The chemical problem at this site was one of mixed character: on a largely helical surface, greasy side chains sat beside charged and polar ones, and covering a polar group costs energy unless something replaces its water. The target was a retrotransposon gag domain-containing protein from Austropuccinia psidii MF-1, and the binder was an antibody Fv.

Target: MSYSEKEALKQLPEASNWPKFSGSGEYDHMELIDYIDGLFIDVPSIPDYWITARLNTAFKGHASIWFTERKKFHGRRNWPWWKIQIFQKYSNGTWIYQKTMSFENAKYSVEKDP

Starting Fv: VH: EVQLVQSGPELKKPGASVKVSCKASGYTFTYYLMNWVRQAPGQGLEWMGWIFVYFGLTTYADDFKGRFVFSLDTSVSTAYLQISSLKAEDTAVYYCERADKTGNWGQGTLVTVSS VL: DIQVTQSPSSLSASVGDRVTITCITSTDIKKGLNWYQQKPGKVPKLLISGASTLQPGVPSRFSGSGSGTDFTLTISSLQPEDVATYYCLQYYTKLFTFGQGTKVEIK

Modelled complex:
């Protein structure tokens, strides 16, 4: 890890303080996706594996069980791959027809031209 | 103005393939799901599945797993439905519909399969 | 899979009559149900989203009610232009289901 990467990582919230996602009750999984995408926007030099190695801390309840099982089966994956997994698992028709506004924030980081 | 413009009618023999297009305009194509809906002559609406354009992710109703394939060309804002190994019972109007609370439908594409 | 049972399959009523159409689902779908109108030879049109939200430009004689498993579309005073087939769509899960449709005719 380079010196500039170490300095960038100091700017990030501790992973234990990230918002937690359970997938239970009234939820919006795009809030988690937007939060993590926001870390990459705020500190572009974050190594992807620093985020994904700590991603388990963002889940609780049944979502934590789901995440653990998925990681065990598929091994190490990057954040773009995990975004798709979270979206696929937790999107339903109600979210699609009623809450698409939250999704629009997540699109910014994918469309950005480096 | 949101528009979904589908390709013209098709007349096919059993065993052939067909590819129906649905060209979108008036909105950001990648932000929405596209439903595909079938209606056989004199019959009701039948949900076939959707494709989420941003991720290219698909979901198919059980009856449409196999011979039916959704795809995209985002460079021309177009969704596609391909049907392989056509059967007479595939004769229907096929609709694309942008999945949102405003209800935007393509005009439908009649596919006729006859021997 | 969520089953949707729409009834009646057809009905015939006079101009001015109150018309009710029902959709019953096999499991609780909250308010994840839309109503569509399809006039003969036309593409389907969204009338009501989220069980009860009337779309802009839809006449106020149309209303939707219900949540959970029992849903109703009501036309308070049937008009000649309301001759159509009506469908509900459940979209609570990621596998959507149309009702079988209700054909409405004028006596």
């Amino acid at each position: 890890m380079s010196y500039s990467e170490k300095e960038a990582l100091k700017q990030l919230p501790e992973a234990s303080n990230w918002p937690k996602f359970s997938g239970s009750g009234e939820y919006d999984h795009m809030e988690l996706i937007d939060y993590i995408d926001g870390l990459f926007i705020d500190v572009p030099s974050i190594p992807d594996y620093w985020i994904t190695a700590r991603l388990n801390t963002a889940f609780k309840g049944h979502a934590s069980i789901w995440f653990t099982e998925r990681k065990k089966f598929h091994g190490r994956r990057n954040w773009p791959w995990w975004k798709i997994q979270i979206f696929q698992k937790y999107s339903n028709g109600t979210w699609i027809y009623q809450k698409t506004m939250s999704f629009e924030n997540a699109k910014y980081s994918v469309e950005k031209d480096p | 103005e949101v528009q979904l413009v589908q390709s013209g009618p098709e007349l096919k023999k059993p065993g052939a393939s067909v590819k129906v297009s649905c060209k979108a305009s008036g909105y950001t194509f990648t932000y929405y799901l596209m439903n595909w809906v079938r209606q056989a002559p004199g019959q009701g609406l039948e949900w076939m599945g959707w494709i989420f354009v941003y991720f290219g992710l698909t979901t198919y109703a059980d009856d449409f797993k196999g011979r039916f394939v959704f795809s995209l060309d985002t460079s021309v804002s177009t969704a596609y439905l391909q049907i392989s190994s056509l059967k007479a019972e595939d004769t229907a109007v096929y609709y694309c519909e942008r999945a949102d609370k405003t209800g935007n439908w393509g005009q439908g594409t009649l596919v006729t399969v006859s021997s | 899979d969520i089953q949707v049972t729409q009834s009646p399959s057809s009905l015939s009523a006079s101009v001015g009559d109150r018309v009710t159409i029902t959709c019953i689902t096999s499991t609780d779908i909250k308010k994840g149900l839309n109503w569509y109108q399809q006039k003969p030879g036309k593409v389907p049109k969204l009338l009501i989203s989220g069980a009860s939200t009337l779309q802009p430009g839809v006449p106020s004689r149309f209303s939707g009610s219900g949540s959970g498993t029992d849903f109703t579309l009501t036309i308070s005073s049937l008009q000649p232009e309301d001759v159509a087939t009506y469908y509900c769509l459940q979209y609570y899960t990621k596998l959507f289901t149309f009702g079988q449709g209700t054909k409405v005719e004028i006596k």

All structures and outcomes here came from computer modelling, so treat them as plausible predictions that no experiment has checked. Numbering is sequential along each chain, and "the parent" means the best design at the time, on which each mutant was built.

Heavy-chain A99L, in CDR-H3: a worse predicted binder. Leucine added bulk where there had been only a methyl group, but neither the starting Fv nor this mutant could be placed reliably on the target, so no contact explained the loss. Alanine stayed.

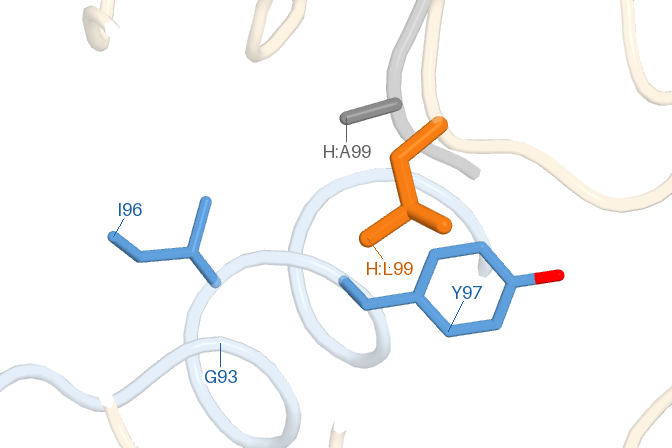
Heavy-chain A99L, with the old side chain in gray, the new one in orange, and target G93, I96 and Y97 in blue. Only one of the repeated predictions is pictured each time, with dashes for its possible hydrogen bonds; the discussion ignores those that don't recur across predictions.

Once light-chain G32V was in CDR-L1, expected affinity was about unchanged. Valine restricts a backbone that glycine leaves flexible, but the binding mode remained uncertain, and the parent was kept.

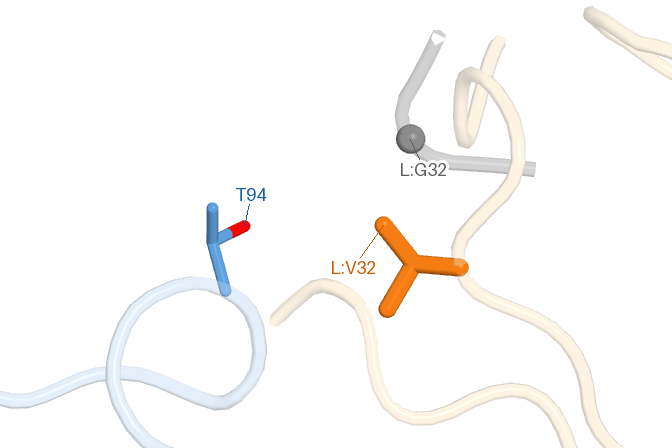
Light-chain G32V with target T94.

The complex bearing light-chain N34E, in CDR-L1, was modelled as looser than the parent's. Position 34 often lies near the junction of the variable domains, where a new charge could be costly, though without a trustworthy pose that was only a guess. The mutation was dropped.

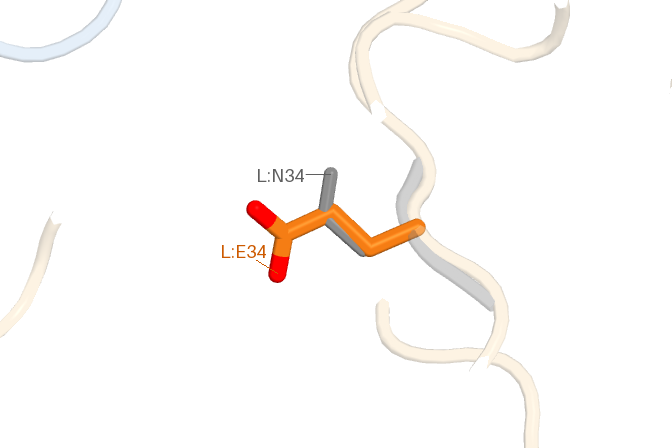
Light-chain N34E, with the parent overlaid on the mutant's pose and no target residue close enough to draw.

Against the parent, the mutant combining heavy-chain L57Y (CDR-H2), heavy-chain D100E (CDR-H3) and light-chain Y92F (CDR-L3) lost on predicted affinity. It added a ring, lengthened an acid and removed a hydroxyl all at once. With no dependable contacts, none could be singled out, and all were discarded.

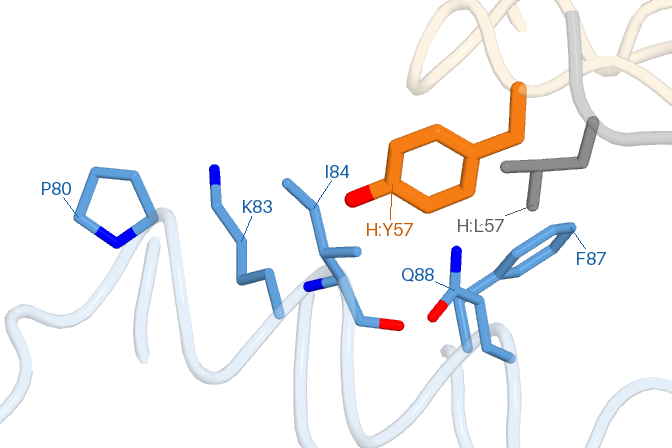
Heavy-chain L57Y with target P80, K83, I84, F87 and Q88.

Heavy-chain F55D, in CDR-H2: a poorer binder in the model. A hydrophobic ring became a small carboxylate, which is much harder to take out of water. That may have been the cost, although the docking was still unresolved. Phenylalanine remained.

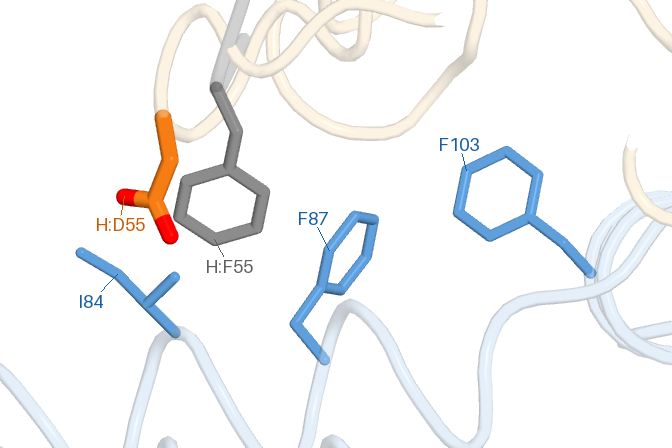
Heavy-chain F55D with target I84, F87 and F103.

With heavy-chain L57S in CDR-H2, computed affinity stayed about level. Exchanging leucine for a small polar group left the Fv without a settled orientation, so this said little about the position's role in a formed interface. Leucine was retained.

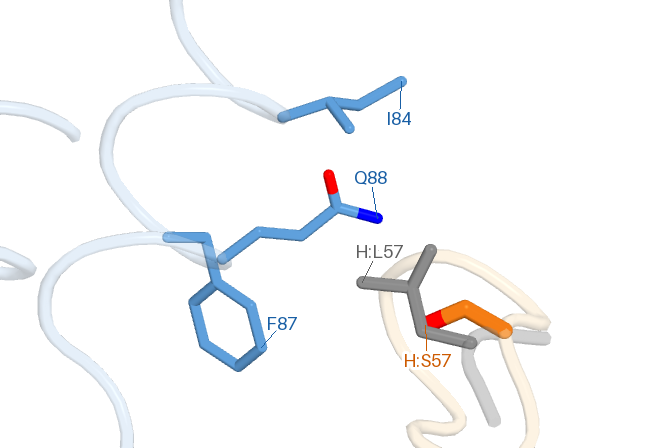
Heavy-chain L57S with target I84, F87 and Q88.

The complex with light-chain K94R, in CDR-L3, was predicted to be about as tight as the parent's. Arginine preserved the long, positively charged side chain, which fitted a neutral result, though there were no reliable contacts to compare. It was not carried forward.

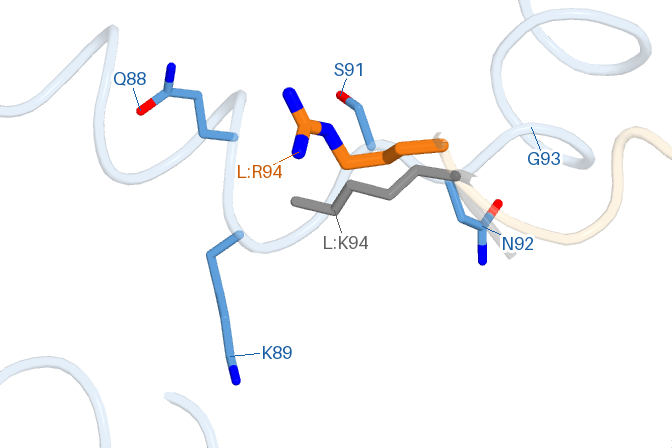
Light-chain K94R with target Q88, K89, S91, N92 and G93.

Compared with the parent, light-chain F96W in CDR-L3 lost on modelled affinity. The larger indole may have been hard to accommodate, but the placement was too doubtful to identify a clash. The parent stood.

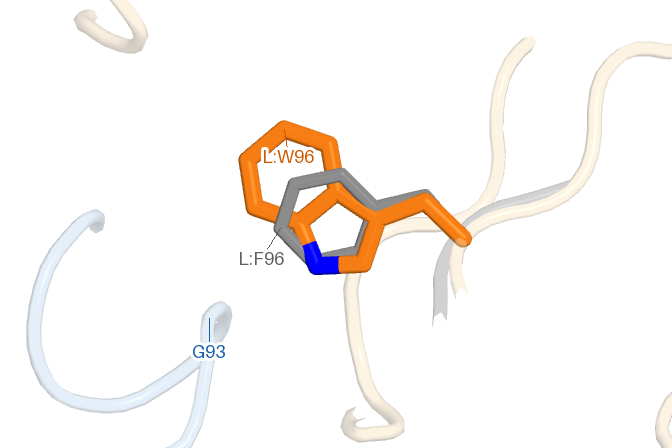
Light-chain F96W with target G93, the parent overlaid on the mutant's pose.

Heavy-chain T102P, in CDR-H3: a weaker binder by prediction. Proline removes a backbone NH and limits a loop's shapes, either of which might have hurt. Again no credible pose emerged, and threonine stayed.

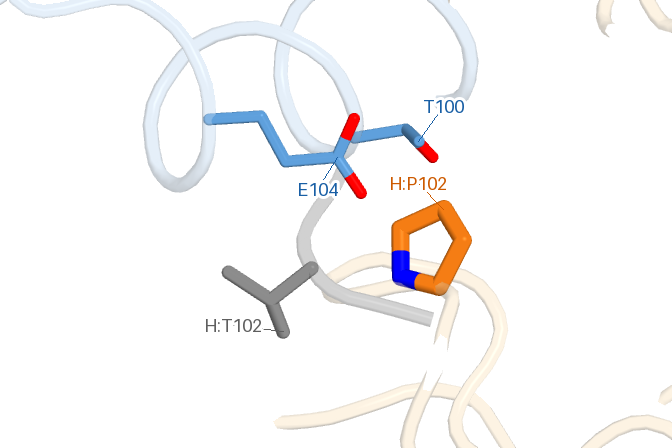
Heavy-chain T102P with target T100 and E104, the parent overlaid on the mutant's pose.

Once heavy-chain T30K was in CDR-H1, predicted affinity was far higher. Where the threonine version had no defined binding mode, the Fv now took up a definite position, with heavy-chain K30 forming a salt bridge to target D34. Lysine offered reach and a positive charge, and pairing with that helical aspartate plausibly helped set the register for the other loops. This mutant became the parent.

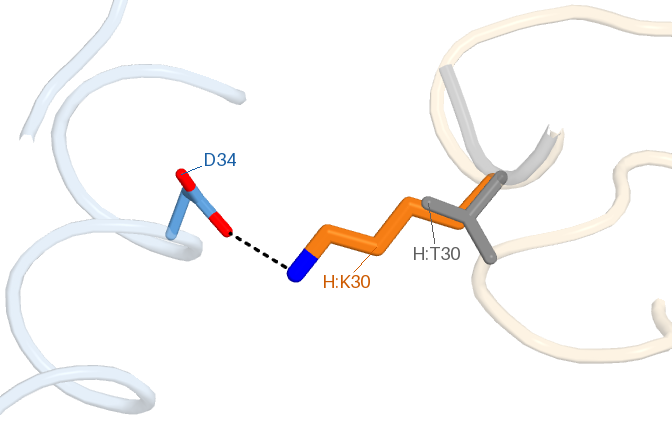
Heavy-chain T30K with target D34, the earlier binder overlaid on the mutant's pose.

The complex carrying light-chain Y91N, in CDR-L3, was computed to be far looser than the parent's. The tyrosine had rested against target T94 and Y97 and hydrogen-bonded to target Q98, while its backbone bonded to that of target T94. With asparagine, the defined pose disappeared. A short amide can still hydrogen-bond, so the ring's surface and reach were probably what it lacked. Tyrosine was kept.

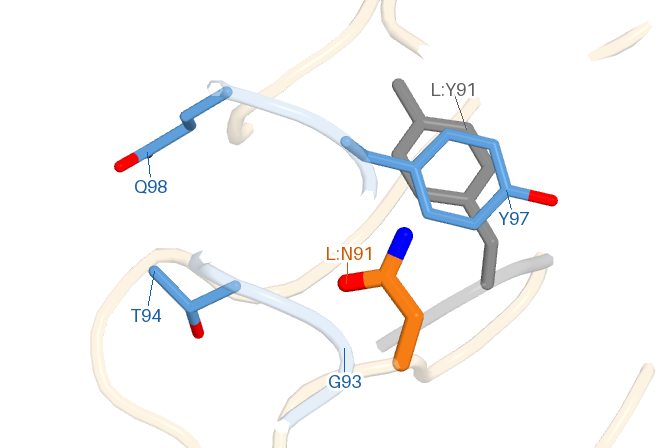
Light-chain Y91N with target G93, T94, Y97 and Q98.

Against the parent, heavy-chain Y54I in CDR-H2 lost heavily on expected affinity. Tyrosine had lain across target M30, I33, D34 and D37, hydrogen-bonding to both aspartates. Isoleucine offered hydrophobic surface but nothing for the acids, which may be why the Fv could no longer be placed with confidence. It was rejected.

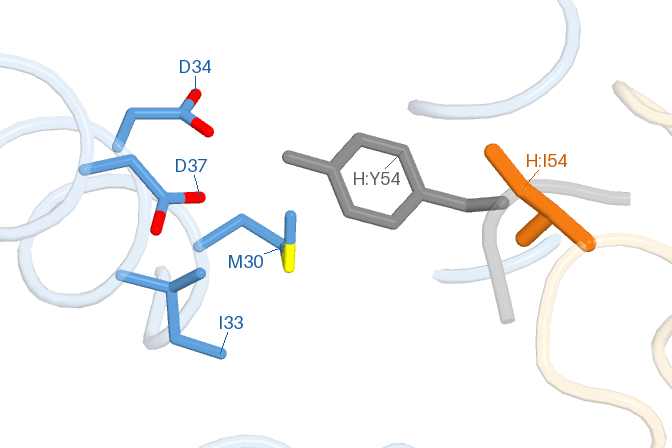
Heavy-chain Y54I with target M30, I33, D34 and D37.

Heavy-chain T102D, in CDR-H3: no real change in predicted binding. Neither residue made a lasting contact with the target, suggesting that the earlier proline penalty had more to do with loop shape than with losing threonine's side chain. The parent was unchanged.

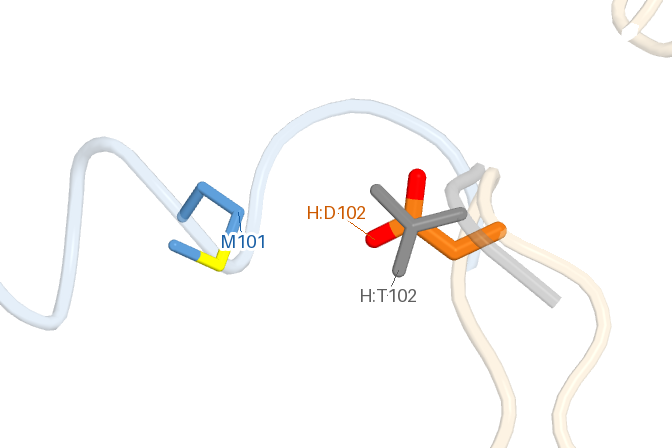
Heavy-chain T102D with target M101.

With heavy-chain Y54K in the sequence, modelled affinity was lower. Lysine formed a salt bridge to target D34 but gave up the ring's packing and the bond to target D37. Heavy-chain Y31 also let go of target D34, and heavy-chain E97 lost its hydrogen bond to target Y97, although heavy-chain L57 gained contact with target I84. Taken with the isoleucine result, this suggested that the position needed both a packing surface and a polar tip. Tyrosine stayed.

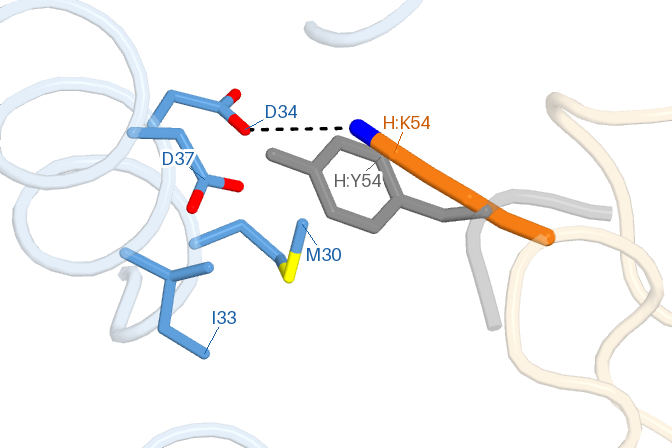
Heavy-chain Y54K with target M30, I33, D34 and D37.

The complex bearing light-chain K94F, in CDR-L3, was predicted to be tighter than the parent's. Lysine had touched target S91 and hydrogen-bonded to the backbone of target Q88, whereas phenylalanine settled against target F87, S91 and N92. Elsewhere, heavy-chain Y31 picked up target M101 and light-chain K31 gained a backbone hydrogen bond to target Q98, while heavy-chain W50 lost target I96. Broader packing where the target's helix ran into a loop apparently outweighed the lost bond. This became the parent, with heavy-chain K30 retained.

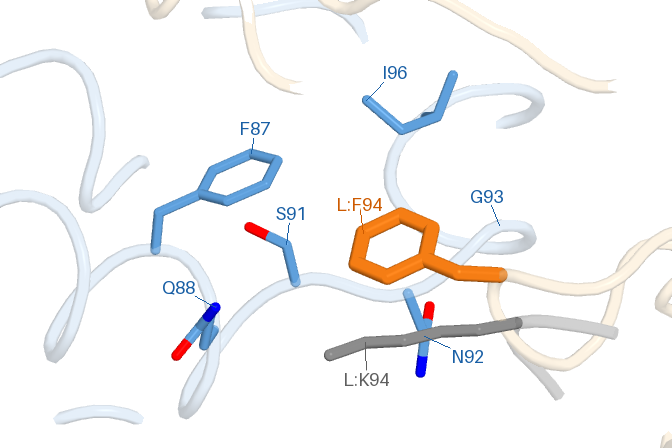
Light-chain K94F with target F87, Q88, S91, N92, G93 and I96.

Set against that parent, the mutant with heavy-chain K30T and Y32F (CDR-H1) plus A99P (CDR-H3) lost by a wide margin on computed affinity. The salt bridge to target D34 vanished, and heavy-chain residue 32 only grazed the target before and after. Proline kept alanine's contact with target Y97 and added target T100 and M101.

The pose also shifted. Heavy-chain W50 and F52 met target I96, and heavy-chain R98 paired with target E104, but heavy-chain Y31 lost its packing against target D34 and M101, and heavy-chain N35 lost its hydrogen bond to target Y97. New contacts evidently did not guarantee a better prediction. Removing the lysine was the natural suspect, given its earlier effect, but the other mutations could have contributed. None was kept.

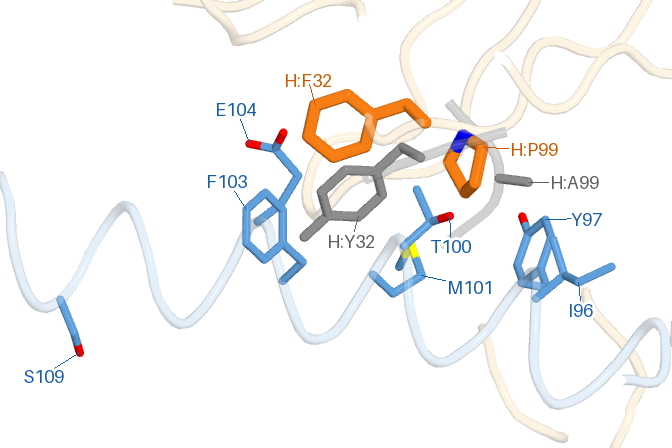
Heavy-chain A99P and Y32F with target I96, Y97, T100, M101, F103, E104 and S109.

Heavy-chain Y31F (CDR-H1) and F52Y (CDR-H2) with light-chain G50T (CDR-L2): a better predicted binder. Heavy-chain F31 gave up tyrosine's hydrogen bond to target D34 but still leaned on that residue, and exchanged target M101 for F103. Heavy-chain Y52 held on to target M30 and F87 and traded target M101 for I96. Light-chain T50 packed against target Q98, which glycine had only brushed. Heavy-chain K101 also gained contact with that glutamine, while light-chain T93 lost a backbone bond to target G93. Closer packing may have paid for the lost bonds, but no single mutation could be credited. All three were carried forward.

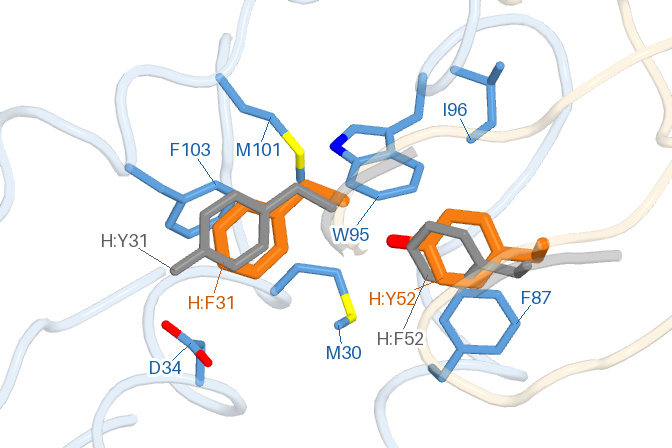
Heavy-chain Y31F and F52Y with target M30, D34, F87, W95, I96, M101 and F103.

That mutant was the best design overall, carrying heavy-chain T30K, Y31F and F52Y and light-chain G50T and K94F. It was predicted to bind far better than the start, with moderate confidence in the modelled interface.

Final Fv: VH: EVQLVQSGPELKKPGASVKVSCKASGYTFKFYLMNWVRQAPGQGLEWMGWIYVYFGLTTYADDFKGRFVFSLDTSVSTAYLQISSLKAEDTAVYYCERADKTGNWGQGTLVTVSS VL: DIQVTQSPSSLSASVGDRVTITCITSTDIKKGLNWYQQKPGKVPKLLISTASTLQPGVPSRFSGSGSGTDFTLTISSLQPEDVATYYCLQYYTFLFTFGQGTKVEIK

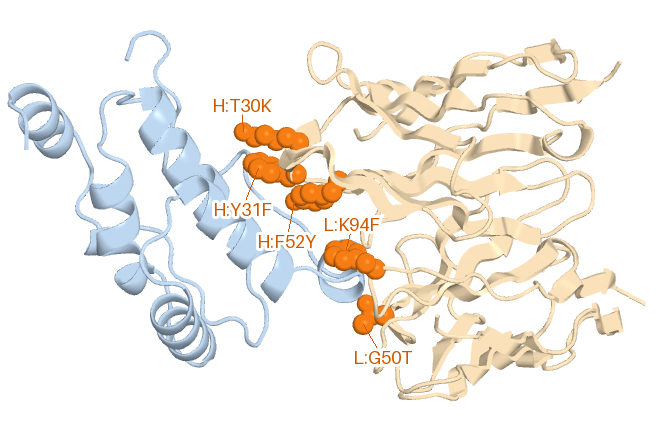
The final complex, with the target in pale blue, the binder in pale orange, and side chains that differ from the start as orange spheres.

For this target, the predictions favored a lysine at heavy-chain 30 to meet target D34, and a tyrosine at heavy-chain 54 to cover target M30 and I33 while bonding to target D37. They favored aromatic rings at heavy-chain 52 and 55 over target M30 and F87, and at light-chain 94 against target S91, N92, G93 and I96. Around target Y97 and Q98, light-chain Y91 supplied both packing and hydrogen bonds, supported by polar heavy-chain N35 and E97, small heavy-chain A99, and light-chain F96. Heavy-chain F31 and Y52 and light-chain T50 were supported only as a set.

The changes to avoid, by these predictions, were replacing heavy-chain Y54 with a side chain that was merely greasy or merely charged, shrinking light-chain Y91, and probably giving up heavy-chain K30. On weaker evidence, from before the pose settled, they also disfavored acids at heavy-chain 55 and light-chain 34, extra bulk at heavy-chain 99 and light-chain 96, and proline at heavy-chain 102.